Engineer: A tyrosine sits on a target loop, close to a leucine and a phenylalanine. What protein is this, and how does the binder meet it? Here are the sequences.

Target: MSEIHIERNHTLGIERAREVARGWLTKVESEYGMDCKYSEGWVSDTAKFSRPGADGTLRVTEDNFSLRMTLGFLMESYTRQIEEQITRNLDELLGDADKSG

Starting nanobody: QVQLQESGGGLVQAGGSLRLSCAASGSTSGIEMEDWDRQAPGKQRELVATIYSNGEALYADSVKGRFTISRDNAKNTVYLQMNSLKPEDTAVYYCNALVMLSEYNLRFYWGQGTQVTVSS

Modelled complex:
């Protein structure tokens, strides 16, 4: 079992951050076949995503994204590749959002 | 791009057998693993069996000893031989492939699914 933790600060504010997070989840669904659920909250939003071999949570605030993901036995050999790919995807989305802001 | 097509589903009596096939086409050289998942109505999708590119296989406890996954590399086809079928095996079975499209570019592909129905 392997864990991935990625945290990024941002200056988007909560409404823009929600848009970025929902876009990221759509990509996760289409590229990894994960089931995703997004919940808006008082302090933070939470996105949960899962499939056989992987589970994770993305926490979204006005100034932070915090992703935690657990890879089970099925996928743990690919932990390094998955972490780098997810990190790149998130950084690209944040870079694109900053350009429009 | 990888396309997956399942076949071999159907109706069978308890105790019977079926063989599912998953034919892969497209850029298949990057396939790292292929698995069969299943989903019964109202239940979450669950793993059934996996075969890695090195030939190692894994099975869910509920199917060990009854199901066998295998691959014919020449045909780019993965098979799931299902023996001693039980009504609890009734589900839509999905073939999935994890593909390394390039270094640090992994993606899953999946087929449309094939229905397996086991009557008592």
């Amino acid at each position: 079992m392997s864990e991935i933790h990625i945290e990024r600060n941002h200056t988007l504010g909560i409404e823009r951050a929600r848009e970025v997070a929902r876009g990221w989840l759509t990509k996760v669904e289409s590229e990894y076949g994960m089931d995703c659920k997004y919940s808006e909250g008082w302090v933070s939003d939470t996105a949960k995503f899962s499939r056989p071999g992987a589970d994770g949570t993305l926490r979204v605030t006005e100034d932070n994204f915090s992703l935690r993901m657990t890879l089970g036995f099925l996928m743990e050999s690919y932990t390094r590749q998955i972490e780098e790919q997810i990190t790149r995807n998130l950084d690209e989305l944040l870079g694109d959002a900053d350009k429009s802001g | 791009q990888v396309q997956l097509q399942e076949s071999g589903g159907g109706l069978v009596q308890a105790g019977g057998s079926l063989r599912l096939s998953c034919a892969a086409s497209g850029s298949t050289s990057g396939i790292e693993m292929e698995d069969w998942d299943r989903q019964a109505p109202g239940k979450q999708r669950e793993l059934v069996a996996t075969i890695y590119s090195n030939g190692e296989a894994l099975y869910a406890d509920s199917v060990k000893g009854r199901f066998t996954i295998s691959r014919d590399n020449a045909k780019n086809t993965v098979y799931l031989q299902m023996n001693s079928l039980k009504p609890e095996d009734t589900a839509v079975y999905y073939c999935n492939a994890l593909v390394m499209l390039s270094e640090y570019n992994l993606r899953f592909y999946w087929g449309q699914g094939t229905q397996v129905t086991v009557s008592s």

Analyst: It is a polyhydroxyalkanoic acid system family protein from Variovorax. All structures and binding effects here are inferred by computation, not observed. Numbering is sequential along each chain, with no antibody scheme. The tyrosine is target Y78, which the binder meets with E32 in CDR1 and L98 and L106 in CDR3. CDR2 covers target F73 and L74, while CDR3 also reaches target E31, Y32 and the helical stretch from Q81 to R88.

Engineer: Swaps are in the binder, and each trial is compared with the baseline, the best design so far. Does Y52→F/L58→M/N105→Q/F108→D weaken predicted binding?

Analyst: Yes, it does. Binder Y52 loses its hydrogen bond to the target L74 backbone, and L58 and F108 give up their packing. The nanobody docks differently, with F52 and M58 around target K37 and K48, D108 salt-bridged to target R68, and Q105 free. No single swap can be blamed.

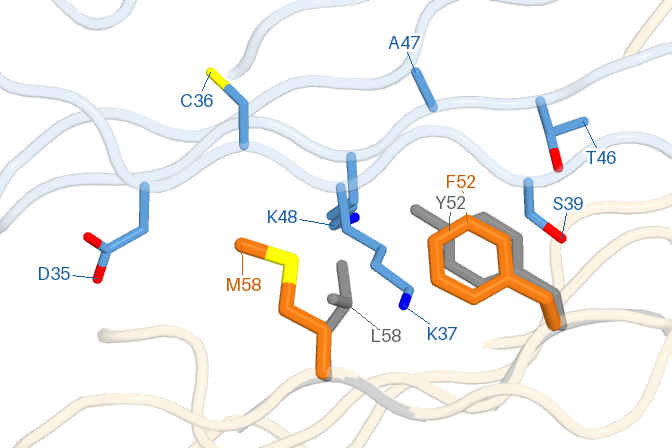
Y52→F/L58→M near target K37 and K48, with the old binder laid onto the new pose, old side chains gray, new ones orange and target residues blue. In every panel, a dashed line is a polar contact in that particular model; the discussion ignores those that don't recur across predictions.

Engineer: What's L106→S likely to do to binding?

Analyst: Likely diminish it greatly, and no reliable pose emerges. The leucine rests against target Y78 and Q81, with its backbone bonded to Q85. Serine is small and polar, so this baseline probably misses that packing.

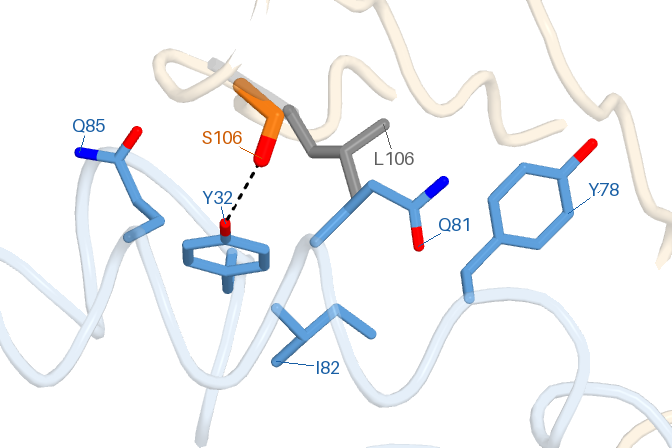
L106→S beside target Y78, Q81 and Q85.

Engineer: Hypothetically, would L98→P make this binder worse at binding the target or better?

Analyst: Much worse, by prediction, with docking left uncertain. Binder L98 leans on target Y78 from the base of CDR3. Proline shortens that reach and removes a backbone NH, which may distort the loop.

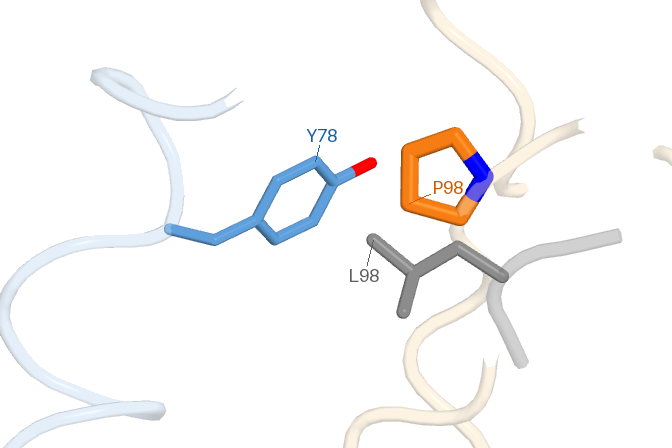
L98→P beside target Y78.

Engineer: Does Y52→I/R107→K weaken binding?

Analyst: Yes, sharply in the prediction, and no clear complex forms. Isoleucine cannot make binder Y52's hydrogen bond to target L74. Lysine keeps R107's charge but lacks its flat end group for lying against target E31. Either could matter.

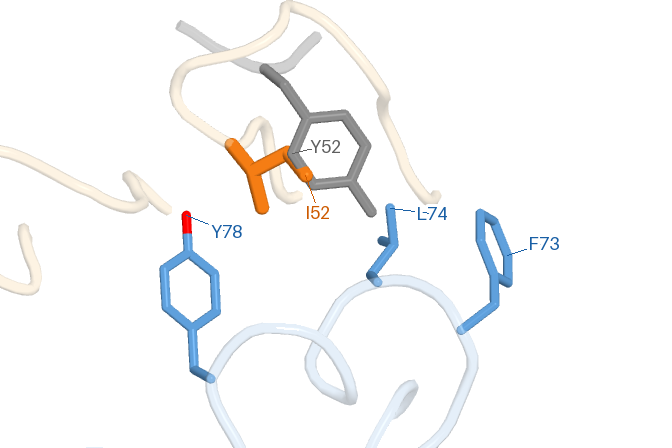
Y52→I near target F73, L74 and Y78.

Engineer: What's M33→L likely to do to binding?

Analyst: Likely enhance it, so it enters the baseline. Both side chains in this CDR1 position touch target L74, and binder framework residue L47 actually loses its contact there. The contacts don't explain the gain.

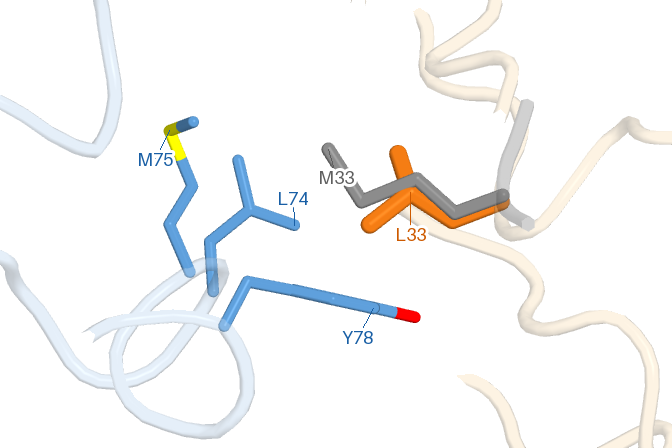
M33→L near target L74, M75 and Y78.

Engineer: Would E32→D/Y104→W make binding worse or better?

Analyst: Far worse, as modelled, without a dependable pose. Binder E32 packs and hydrogen-bonds with target Y78, while Y104 lies along target Q81 and E84. A shorter acid or a bulkier ring might fit poorly, but this trial cannot separate them.

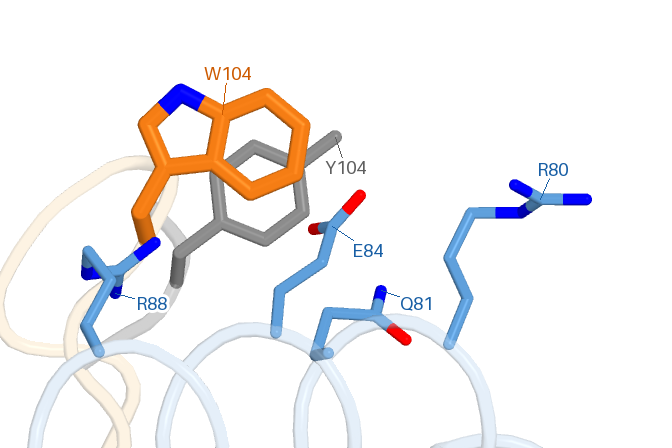
Y104→W beside target Q81, E84 and R88.

Engineer: With L33 now in the binder, does L106→S weaken binding?

Analyst: Yes, the predicted loss is again large and the placement unresolved. This baseline still seems to need leucine against target Y78 and Q81.

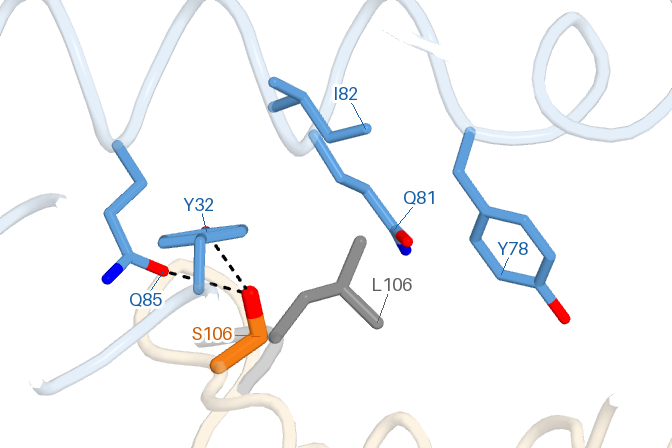
L106→S near target Y32, Y78 and Q81.

Engineer: What's Y52→Q likely to do?

Analyst: Likely diminish binding. The CDR2 tyrosine bonds to the backbone of target L74, whereas glutamine finds no lasting partner. Binder M100 gains contact with target Y78, apparently too little to compensate.

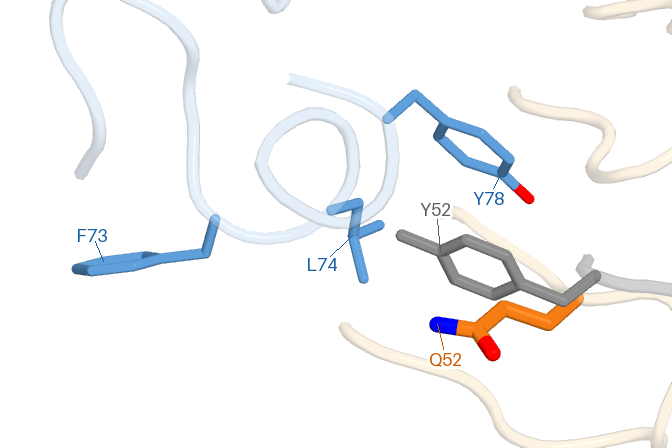
Y52→Q near target F73, L74 and Y78.

Engineer: Hypothetically, is the binder worse or better with F108→L?

Analyst: Much worse in the prediction, with no trustworthy pose. The CDR3 ring sits among target Y32, R51 and M75, and its backbone pairs with target E31. Leucine is also hydrophobic, so the ring's size and flat face probably matter.

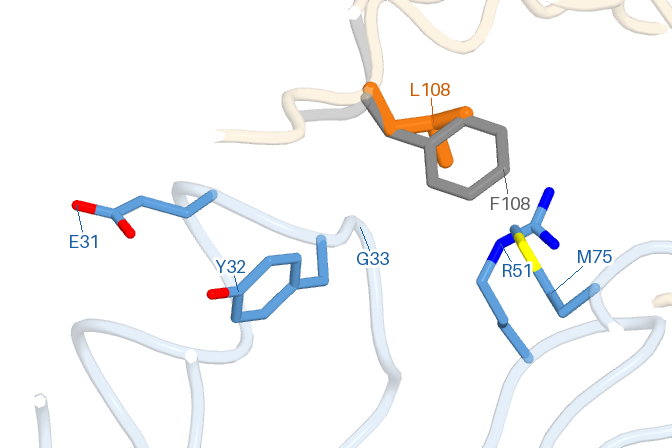
F108→L among target E31, Y32, R51 and M75.

Engineer: Does L33→G weaken binding?

Analyst: No, it is predicted to strengthen it, and glycine is carried forward. It only grazes target L74, but binder L98 now reaches L74, M100 reaches target Y78, and the N105 backbone bonds to target Q85. Some contacts go, including binder Y52's bond to L74. Removing the side chain may let the neighbouring loops settle differently.

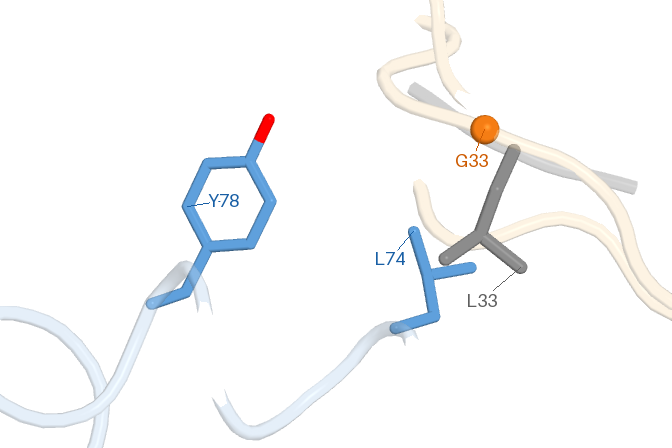
L33→G near target L74 and Y78.

Engineer: What's E32→D/N105→R likely to do to binding?

Analyst: Likely diminish it greatly. Binder D32 keeps the packing and hydrogen bond with target Y78, while R105 trades a backbone bond to target Q85 for a salt bridge with target E31. That trade could pull CDR3 out of place, but the contacts don't clearly account for so large a drop.

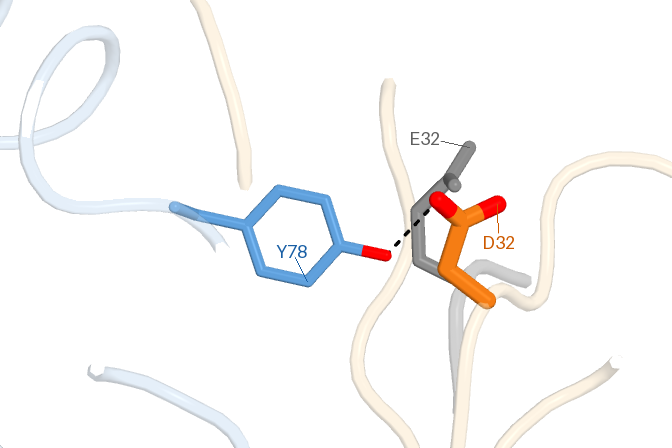
E32→D beside target Y78.

Engineer: Would E34→S/L106→T/R107→N/F108→K leave binding worse or better?

Analyst: Far worse, computationally, with no convincing placement. Binder E34 hardly meets the target, but the CDR3 residues engage target Y78, Q85, S30 and E31. Lysine would also replace a ring with positive charge beside target R51. That is a plausible cause, though it isn't isolated.

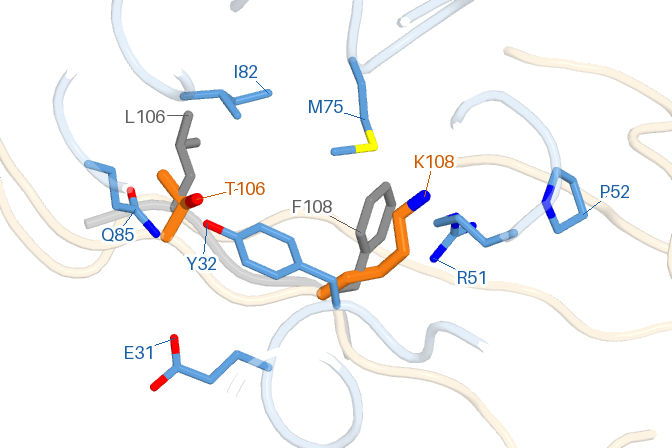
F108→K/L106→T near target Y32, R51 and Q85, with the variant laid onto the earlier pose.

Engineer: Does E32→Q/G33→I/E34→T/Y52→H weaken binding?

Analyst: Yes, severely by prediction, and the docking is ambiguous. The swaps alter binder E32's contact with target Y78 and Y52's with target F73 and L74. Isoleucine also returns bulk to binder position 33, possibly crowding it, but the cause stays open.

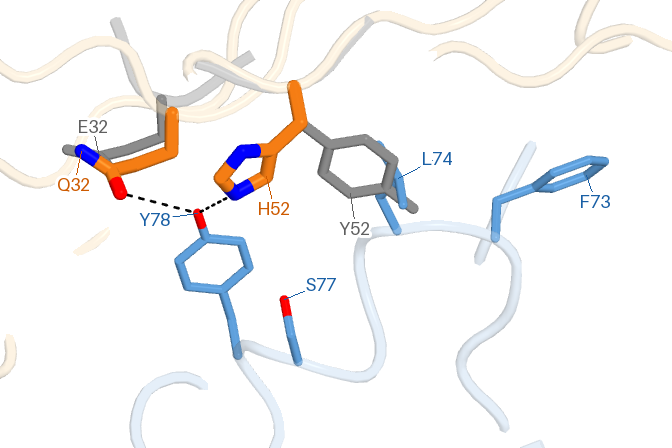
Y52→H/E32→Q near target F73, L74, S77 and Y78.

Engineer: What's D35→L/Y52→Q/S53→R/L106→S likely to do?

Analyst: Likely enhance binding, and the whole set joins the baseline. The pose shifts. Binder position 35 gives up a salt bridge with target R51 and now brushes M75 and Y78. Binder Q52 lies against target S77, R53 has no steady partner, and L47 settles on target P52, L74 and M75. Binder S106 trades packing on Y78 for hydrogen bonds to target Y32 and the Q81 backbone, keeping its bond to Q85. Q52 and S106 each hurt alone earlier, so their value seems to depend on the surrounding residues and pose.

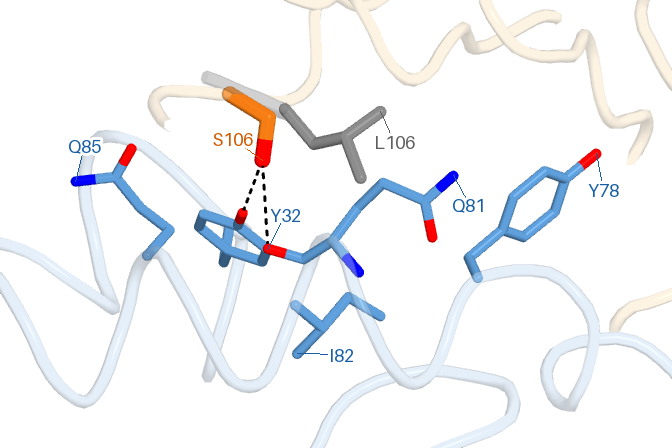
L106→S among target Y32, Y78, Q81 and Q85.

Engineer: Hypothetically, would G33→L/T50→Y make it worse or better?

Analyst: Much worse, as computed, and no pose stands out. Binder T50 in CDR2 packs against target L74 and hydrogen-bonds to Y78, which G33 just skims. Enlarging both probably overfills that space.

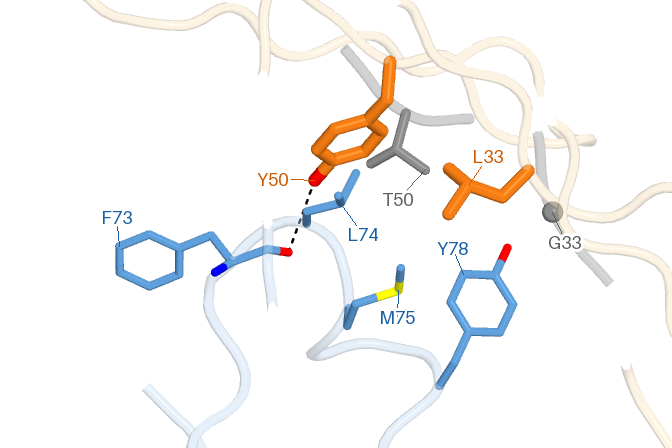
T50→Y/G33→L near target L74, M75 and Y78.

Engineer: Does L35→K weaken binding?

Analyst: Yes, the predicted drop is large. The nanobody docks another way, with its lysine against target W42. Leucine only lightly touches target M75 and Y78, but positive charge may be unwelcome beside those hydrophobic groups and near target R51.

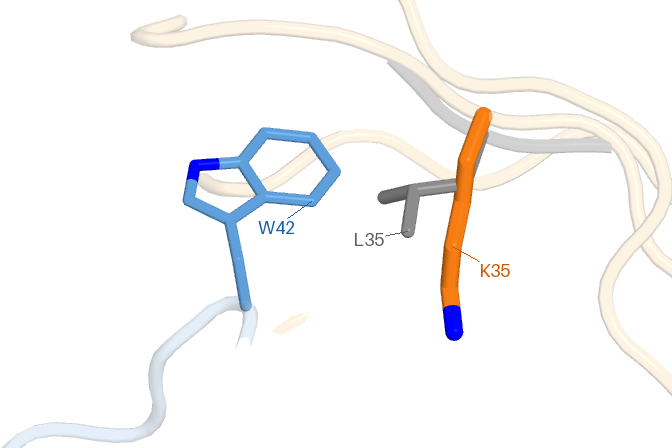
L35→K beside target W42, with the old binder laid onto the new pose.

Engineer: What's S106→L likely to do to binding?

Analyst: Likely diminish it. Leucine keeps the backbone bonds to target Y32 and Q85 and packs on Y78 and I82, but serine's side-chain bonds vanish. Binder Q52 also leaves target S77, and M100 leaves Q81. This single swap suggests the shifted pose prefers a small hydroxyl here.

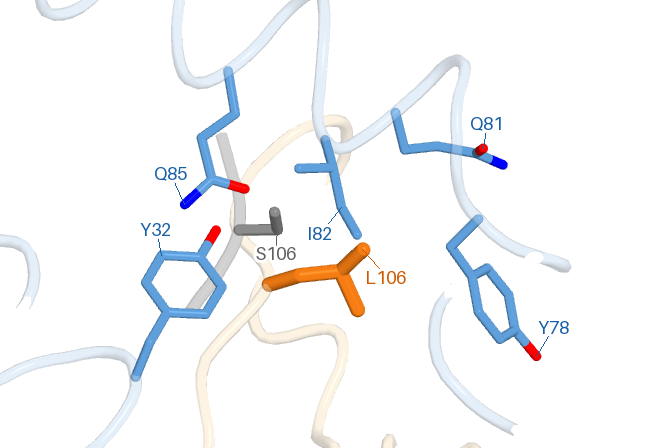
S106→L among target Y32, Y78, I82 and Q85.

Engineer: Would E34→T/Q52→H make binding worse or better?

Analyst: Better, by prediction, so both go into the baseline. Binder position 34 remains marginal, while histidine adds ring contact with target Y78 to the one with S77. Binder L35 now packs on Y78, E32 on target Q81, and E56 bonds to S77, although F108 leaves target M75. Histidine is the more visible contributor, but neither swap is tested alone.

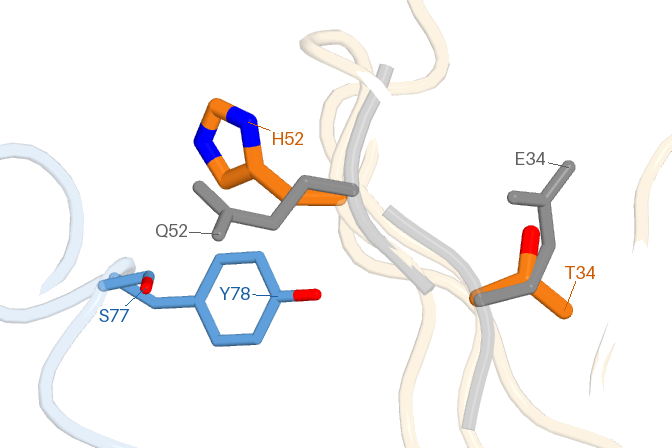
Q52→H/E34→T beside target S77 and Y78.

Engineer: Does E32→Q/S106→L weaken binding?

Analyst: Yes, it is expected to. Binder Q32 retains the bond to target Q81 but comes off Y78. Leucine packs along target Q81, I82 and Q85, yet loses the hydroxyl bond to Y32. The binder's L35 and E56 contacts also go. This agrees with the previous S106→L result, leaving glutamine's share unclear.

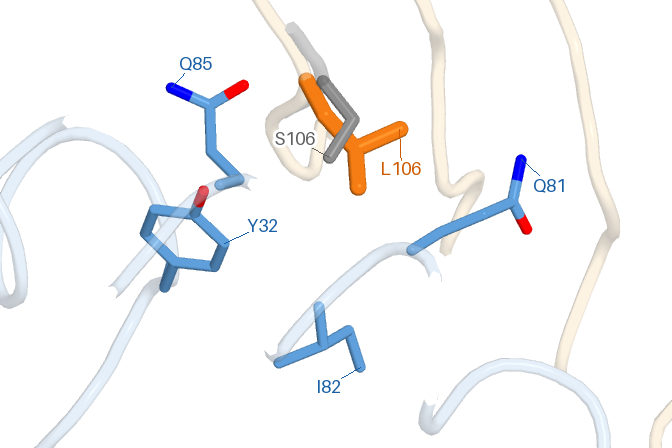
S106→L among target Y32, Q81, I82 and Q85.

Engineer: Which design comes out best overall?

Analyst: The baseline after E34→T/Q52→H. Relative to the start it carries M33→G/E34→T/D35→L/Y52→H/S53→R/L106→S. Its modelled interface is confident, and its predicted binding is far better.

Final sequence: QVQLQESGGGLVQAGGSLRLSCAASGSTSGIEGTLWDRQAPGKQRELVATIHRNGEALYADSVKGRFTISRDNAKNTVYLQMNSLKPEDTAVYYCNALVMLSEYNSRFYWGQGTQVTVSS

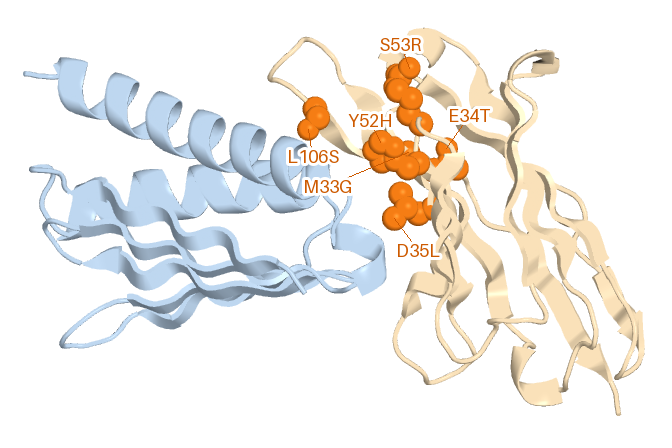
The final complex, with the target pale blue, the binder pale orange and side chains that differ from the start as orange spheres.

Engineer: So what does this target want from a binder?

Analyst: The predictions favor surrounding target Y78 with moderately sized side chains: binder L35 and L98 for hydrophobic packing, T50 for a hydrogen bond, and E32 and H52 alongside. Binder L47 and L58 cover the hydrophobic patch around target L74, and glycine is the preferred residue at binder position 33.

In CDR3, they favor the aromatic F108 against target Y32 and R51, with R107 and W110 lying by target E31. Binder position 106 depends on context: leucine suits the starting pose, while serine's hydrogen bonding suits the shifted one.

They disfavor proline at binder position 98, lysine at 35, losing the ring at 108, and enlarging 33 and 50 together. Both variants with aspartate at 32 also fare badly, though each carries another swap.